# Antibody substitutions against an NlpC/P60 domain protein

The target was an NlpC/P60 domain-containing protein from the Parcubacteria group. Its site combined loops rich in charged and aromatic residues with neighbouring strand and helix surfaces. The binder was an antibody Fv, numbered here sequentially along each chain, VH and VL.

Target sequence: MNKNKKIKKILGVAESFIGKPYKYGAYLGNQNNYKEFDCSSLIQSIYEKIGVNLPGSSVLQATKGREVKNIKNLKPGDLIFFEGTKGHYWHKKFKGKKIYIGHVALYVGDGKIIDAEEDRGDVNKLELKSLIARKFYNIVLIKRIL

Starting design: VH: DVQLQESGPSLVKPSQTLSLTCSVTGDSITTKAWSWIRKFPGNRLEYMGYVRRRGETFYNPSLKSRISITRDTSKNQYYLDLNSVTTEDTATYYCANTGFRYWGQGTLVTVSA VL: DIVLTQSPATLSVTPGNSVSLSCRASQSVENFLHWYQQKSHESPRLLIKYITQSLSGIPSRFSGSGSGTDFTLSINSVETEDFGMYFCQQSLLTPRTFGGGTKLEIK

The two are predicted to dock like this:
Amino acid sequence: MNKNKKIKKILGVAESFIGKPYKYGAYLGNQNNYKEFDCSSLIQSIYEKIGVNLPGSSVLQATKGREVKNIKNLKPGDLIFFEGTKGHYWHKKFKGKKIYIGHVALYVGDGKIIDAEEDRGDVNKLELKSLIARKFYNIVLIKRIL
Amino acid sequence: DVQLQESGPSLVKPSQTLSLTCSVTGDSITTKAWSWIRKFPGNRLEYMGYVRRRGETFYNPSLKSRISITRDTSKNQYYLDLNSVTTEDTATYYCANTGFRYWGQGTLVTVSA
Amino acid sequence: DIVLTQSPATLSVTPGNSVSLSCRASQSVENFLHWYQQKSHESPRLLIKYITQSLSGIPSRFSGSGSGTDFTLSINSVETEDFGMYFCQQSLLTPRTFGGGTKLEIK
């Protein structure tokens, strides 16, 4: 399956999960019949559908793929990582920089994202600008897996 | 299934602190965010604030520094404290998850001298 | 804050007739508009989320429509159990806000 078909597939899978409830610590979706998600298990479940096995935490997901340095270069399928306000997510791959990653979202094009989001309580699509207007959502990293 | 139940006093005097407990069963409060909502006489609903699974809080600016939402994860409970109440704080108080799928049955709190 | 204006404030209807309840937002809420029913002495009950999505167990006579700033809850062939208060609520921006409500009562 070529790259464009893979991207179309992950967008379609992400859309099919809209409305599913949020639960922190939710397992990989195929093990709970895709009934519920947290931010990282949503991403993991989407990418699993195209044969890509991402780690179970947003911090580890942030170590995969290549960095997209400018928000203007976002493309469908990119992962957007947001700073957390609690916890400690030191990882050697961040070269000593202290990174608190608290959330991950899938960019789906046209300025929109799909995420499983704690404050809302479910999976849904919204404008990226609407998410970053909220109290807990500063972008710290963008990654492209494909 | 998740169930929520409010408890606390039904009468509070002006200038005192209104304190309520929400007891949650059927899920751990560390897996979701949890909120307080109140309904005034005249049927106006106000979203008061919430606490996230890691303890961070958001409070409606209309309540400013009067509101505090805290938790005890060992009891699977979360709490509302509303300071310096006036008769305008008379309302039915509800606890709910932030998706508002699950609500407590509500408790009427009257603020009166 | 996003203001939600519900109209009418009170709607009198004979059981068997159909009604529409309006909710207007002061700015776009995208699809983050939800409808609740509250009967006397009960807690609010989520009927419809994200404009059109009925919860499990909600009678099919309830449906939602609209977009952006203008939303409608429709009740086809009102039953006596449907009387009570109806609220819209937006979840796009904080603080989340509710409309002032529409009271559905027997004519």

All structures and outcomes were computed, and none was tested in an experiment.

In the starting model, the target's acidic loop residues E118 and D119 met VH Y50, R52 and R53 of CDR-H2. CDR-H1 lay against target K23 and Y24, while VL covered much of the stretch from target R120 to S130.

## Trial 1: VL N31D

VL N31D, in CDR-L1, left predicted affinity about the same. The asparagine had only grazed target N124 and K125, and the aspartate only grazed K125. The new negative charge formed no salt bridge with that lysine, and the starting design was retained.

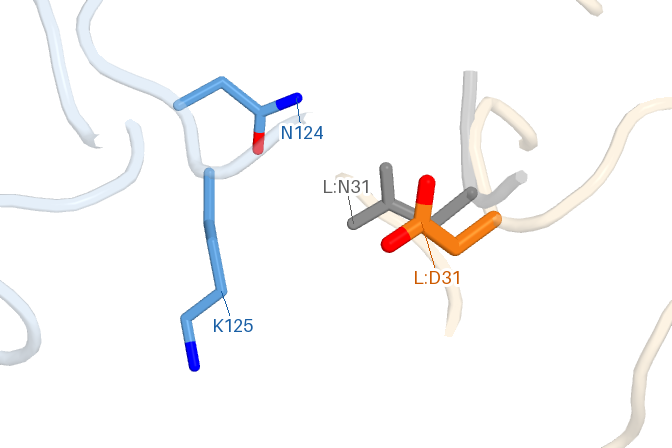
VL N31D is shown with the old side chain in gray, the new one in orange, and target N124 and K125 in blue. Each close-up shows one of several predicted models, with close polar atoms joined by dashes; only those that persist from model to model count as bonds in the text.

## Trial 2: VH T98N

Predicted binding was essentially unchanged by VH T98N in CDR-H3. Threonine had hydrogen-bonded to the backbone of target E118 and D119, whereas asparagine reached only that of D119. The bond to E118 therefore seemed to contribute little. The substitution was not kept.

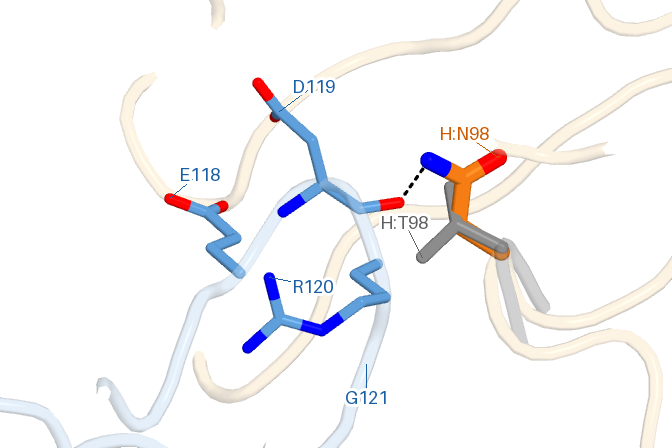
VH T98N is shown beside target E118, D119, R120 and G121.

## Trial 3: VH F100L

VH F100L gave neither a better nor a poorer predicted binder and was set aside. Neither phenylalanine nor leucine made lasting contact with the target from this CDR-H3 position, which probably explained why the two hydrophobic side chains were interchangeable.

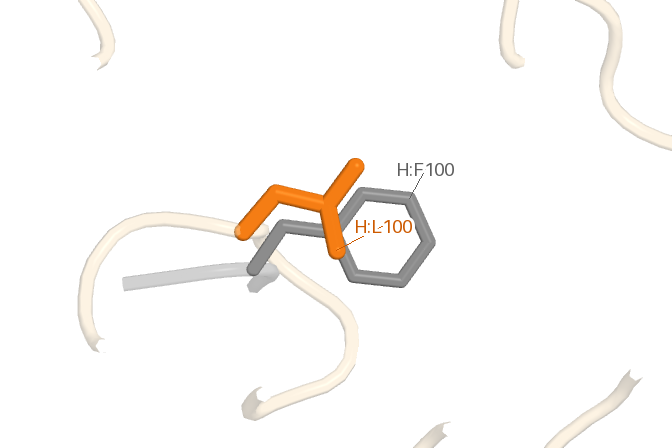
VH F100L is shown with no target residue close enough to draw.

## Trial 4: VH T98A

With VH T98A, predicted affinity rose. Alanine gave up the threonine's hydrogen bonds to the target backbone and only brushed the loop from target E118 to G121. Elsewhere, the salt bridge between VH D27 and target K23 disappeared.

These losses did not explain the gain. One possibility was that a small, nonpolar side chain fitted beside the loop more easily than threonine or asparagine, whose polar groups must shed water to bond there. VH T98A was carried forward in the best design so far.

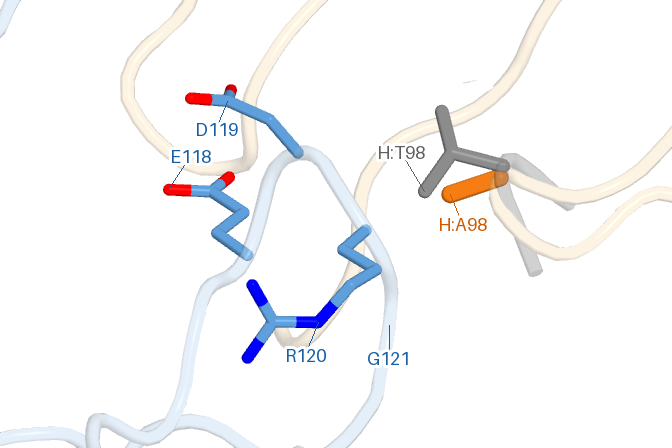
VH T98A is shown next to target E118, D119, R120 and G121.

## Trial 5: VH Y50L

The CDR-H2 substitution VH Y50L was predicted to bind about as tightly as the best design so far. Tyrosine had hydrogen-bonded to target D119 and rested against D119 and F136. Leucine kept only the packing with D119, suggesting that a bulky side chain could serve without the hydroxyl. The tyrosine stayed.

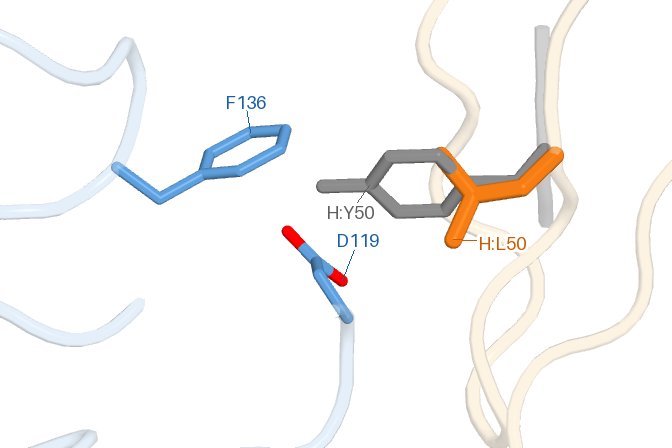
VH Y50L is shown with target D119 and F136.

## Trial 6: VH R54S

Predicted affinity fell sharply with VH R54S, which was discarded. In the best design so far, this CDR-H2 arginine lay against target H88. With serine, the antibody could not be placed reliably on the target, so no new contacts could be read. The long, positive side chain may have helped seat the loop, although its modest contact did not account for so large a loss.

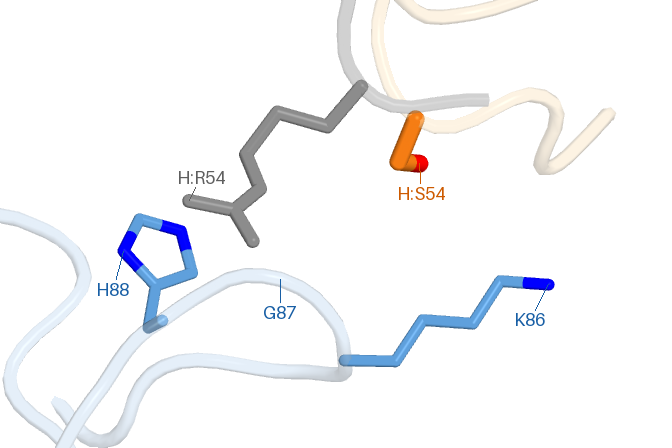
VH R54S is shown near target K86, G87 and H88.

## Trial 7: VH R52I

VH R52I made a far poorer predicted binder and was rejected. The arginine had formed salt bridges with target E118 and D119 while lying against E118 and F136. The isoleucine variant had no dependable modelled arrangement on the target. A branched hydrocarbon cannot pair with carboxylates, so the substitution probably removed an electrostatic anchor.

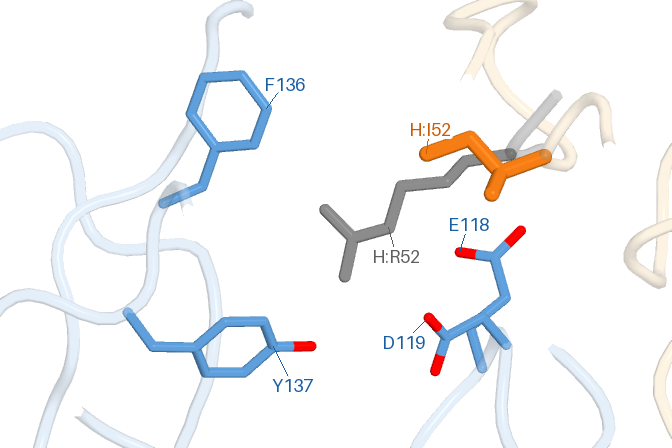
VH R52I is shown among target E118, D119, F136 and Y137.

## Trial 8: VH T57A

VH T57A, further along CDR-H2, was predicted to weaken binding and was not kept. Threonine had made a backbone hydrogen bond to target K135, but alanine held no persistent contact. New packing between VH F58 and target F136 did not make up the difference. Since alanine has the same backbone groups, the threonine side chain may have acted indirectly by shaping the loop.

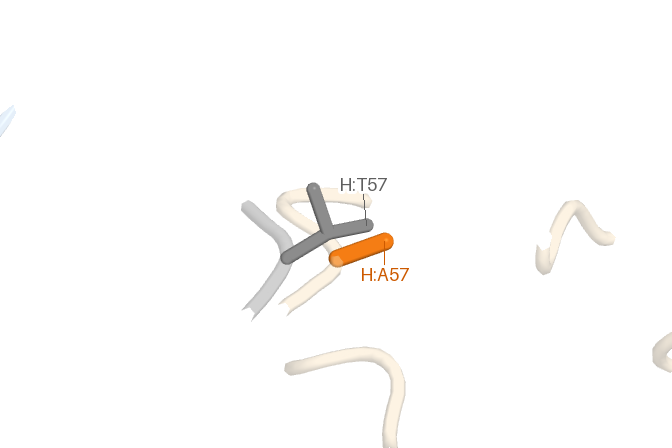
VH T57A is shown with no target residue near enough to include.

## Trial 9: VH T57I

The VH T57I variant was predicted to bind much more weakly and was dropped. Isoleucine lost the backbone bond and only skimmed target K135 and F136. VH A33 also lost its packing with target E118, and VL L92 its backbone bond to target R134. Isoleucine branches like threonine but is larger and lacks the hydroxyl, and these distant losses suggested a wider disturbance of the fit.

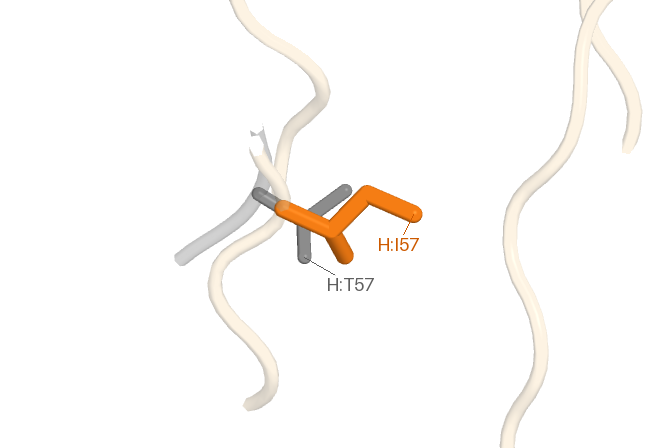
VH T57I is shown without target residues, as none lay close enough.

## Trial 10: VL L92I

Predicted affinity fell with VL L92I in CDR-L3, so the leucine remained. Both isomers sat against target S130 and made a backbone hydrogen bond to target R134, leaving the loss unexplained by contacts. Branching closer to the backbone may have suited this loop less well.

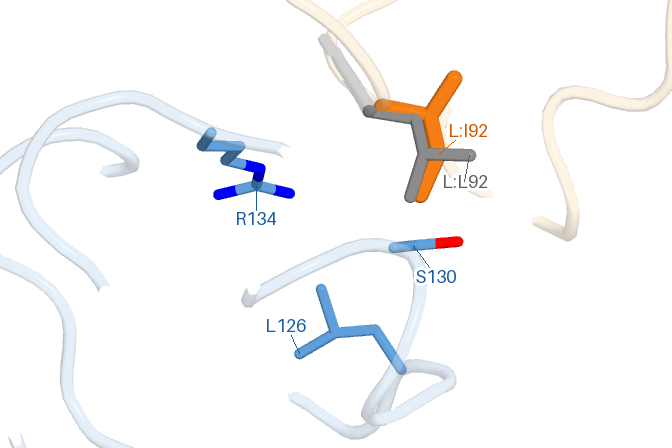
VL L92I is shown beside target L126, S130 and R134.

## Trial 11: VH T57S

VH T57S gave a poorer predicted binder and was not adopted. Serine preserved the hydroxyl, yet it lost the backbone bond to target K135 and made no stable contact in its place. Taken with alanine and isoleucine, this suggested that the loop in this design depended on threonine's combination of compact branching and polarity.

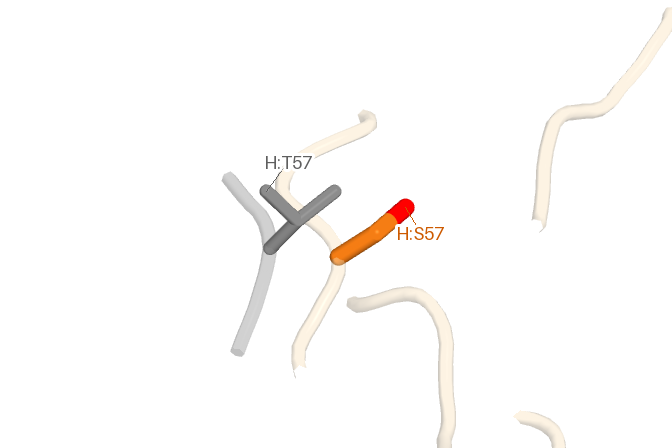
VH T57S is shown with no target residue within drawing range.

## Trial 12: VH R52K

VH R52K was predicted to weaken binding, and the arginine was retained. Lysine kept the salt bridge to target D119 and the packing against E118, but lost the bridge to E118 and the contact with F136. The penalty was smaller than with isoleucine. Positive charge thus appeared to do part of the work, with arginine's broad, flat guanidinium group supplying the rest.

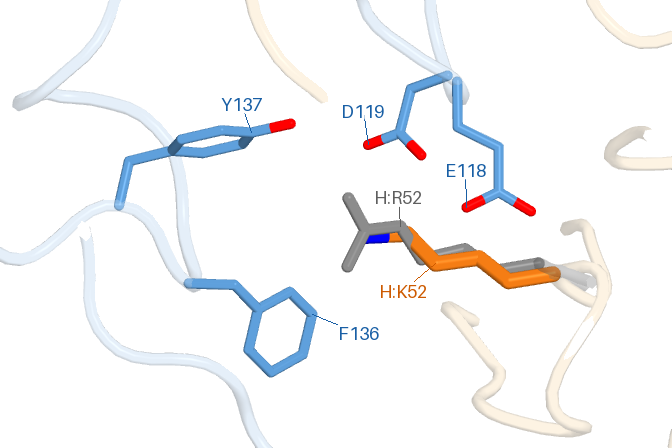
VH R52K is shown with target E118, D119, F136 and Y137.

## Trial 13: VH R53H

With VH R53H in CDR-H2, the design was predicted to bind more tightly. Histidine preserved the arginine's packing against target Y24 and E118 and its backbone hydrogen bond to E118, while a side-chain hydrogen bond replaced the salt bridge to E118. The neighbouring VH R54 gained a hydrogen bond to target Y24.

A compact ring may have fitted between the tyrosine and glutamate better, or eased the crowding of positive charge among consecutive arginines. VH R53H joined VH T98A in the best design so far.

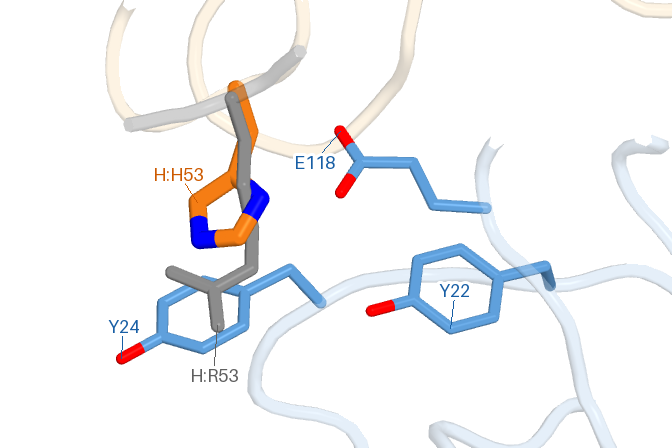
VH R53H is shown next to target Y22, Y24 and E118.

## Trial 14: VH T57A

VH T57A, now made alongside VH H53, left predicted affinity about level and was not carried forward. In this background the threonine already lacked its bond to target K135 and only brushed F136. Alanine made no lasting contact, and VH F58 again settled against target F136. The substitution had been costly in trial 8, perhaps because there it had a backbone bond to disrupt.

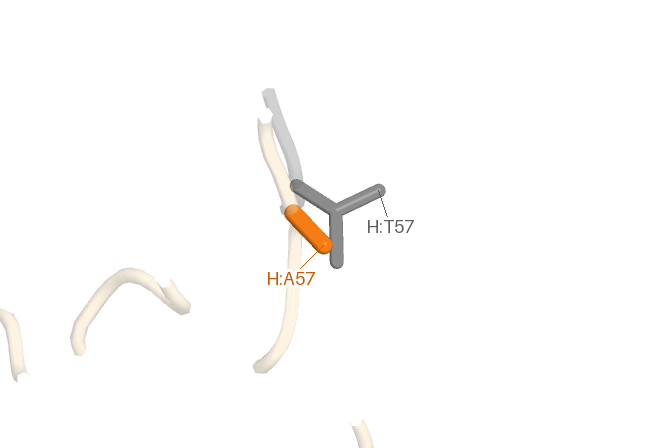
VH T57A is shown with no target residue close enough to appear.

## Trial 15: VL Y50M

Predicted affinity fell with VL Y50M in CDR-L2, and the tyrosine was kept. It had hydrogen-bonded to target D122 and lain across D122 and N124, whereas methionine touched only N124. VL L92 also lost contact with target L126. This polar strand surface seemed to favor a flat ring with a hydrogen-bond donor over a flexible thioether.

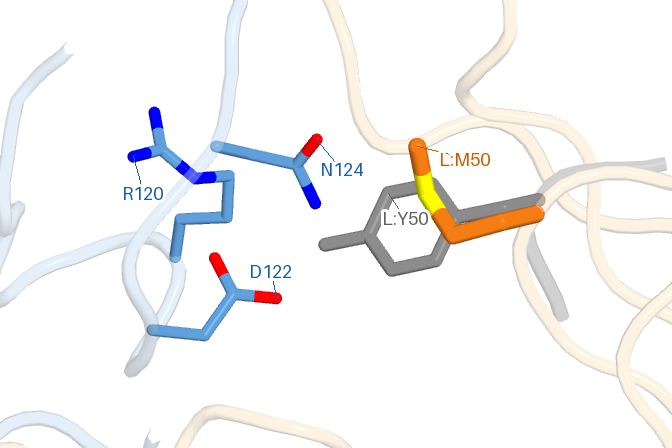
VL Y50M is shown with target R120, D122 and N124.

## Trial 16: VL T94D

VL T94D, in CDR-L3, was predicted to strengthen binding and was kept. Threonine had scarcely reached target R134, but aspartate formed a salt bridge with it. VL S91 also gained a backbone hydrogen bond to target R120. These gains apparently outweighed the loss of packing between VL L92 and target L126, and the approach of VL R96 to the likewise positive target R134.

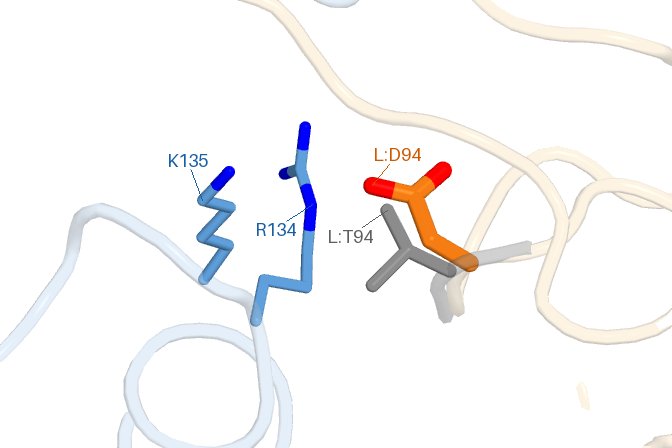
VL T94D is shown beside target R134 and K135.

## The design with VH R53H, VH T98A and VL T94D

The best design overall carried VH R53H, VH T98A and VL T94D. It was predicted to bind far more tightly than the starting design, and its interface was modelled with confidence.

Final design: VH: DVQLQESGPSLVKPSQTLSLTCSVTGDSITTKAWSWIRKFPGNRLEYMGYVRHRGETFYNPSLKSRISITRDTSKNQYYLDLNSVTTEDTATYYCANAGFRYWGQGTLVTVSA VL: DIVLTQSPATLSVTPGNSVSLSCRASQSVENFLHWYQQKSHESPRLLIKYITQSLSGIPSRFSGSGSGTDFTLSINSVETEDFGMYFCQQSLLDPRTFGGGTKLEIK

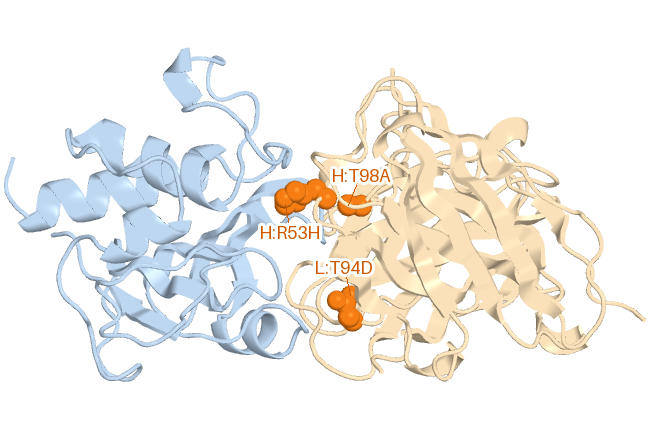
The whole final complex is shown with the target in pale blue, the binder in pale orange and the side chains that differ from the start as orange spheres.

## What the predictions favored

The predicted interface centred on target E118 and D119 and their partners in CDR-H2. The predictions favored arginine at VH 52 over both lysine and isoleucine, and arginine at VH 54 over serine. More positive charge was not always preferred, since histidine outperformed arginine at VH 53, between target Y24 and E118. Beside the same acidic loop, VH 98 did best with a small alanine, while VH 50 accepted tyrosine or leucine.

On the VL side, the predictions favored tyrosine at 50 against target D122 and N124, leucine at 92 against target S130, and aspartate at 94 opposite target R134. An added acid helped where it formed a salt bridge, but made no difference at VL 31, where it merely lay near a lysine.

The changes to avoid were replacing the arginines at VH 52 and 54, exchanging the VL 50 ring for methionine, and placing isoleucine at VL 92 or VH 57. Threonine remained the safest predicted choice at VH 57: alanine was tolerated only when the backbone bond to target K135 was already absent, and that bond was present again in the final model.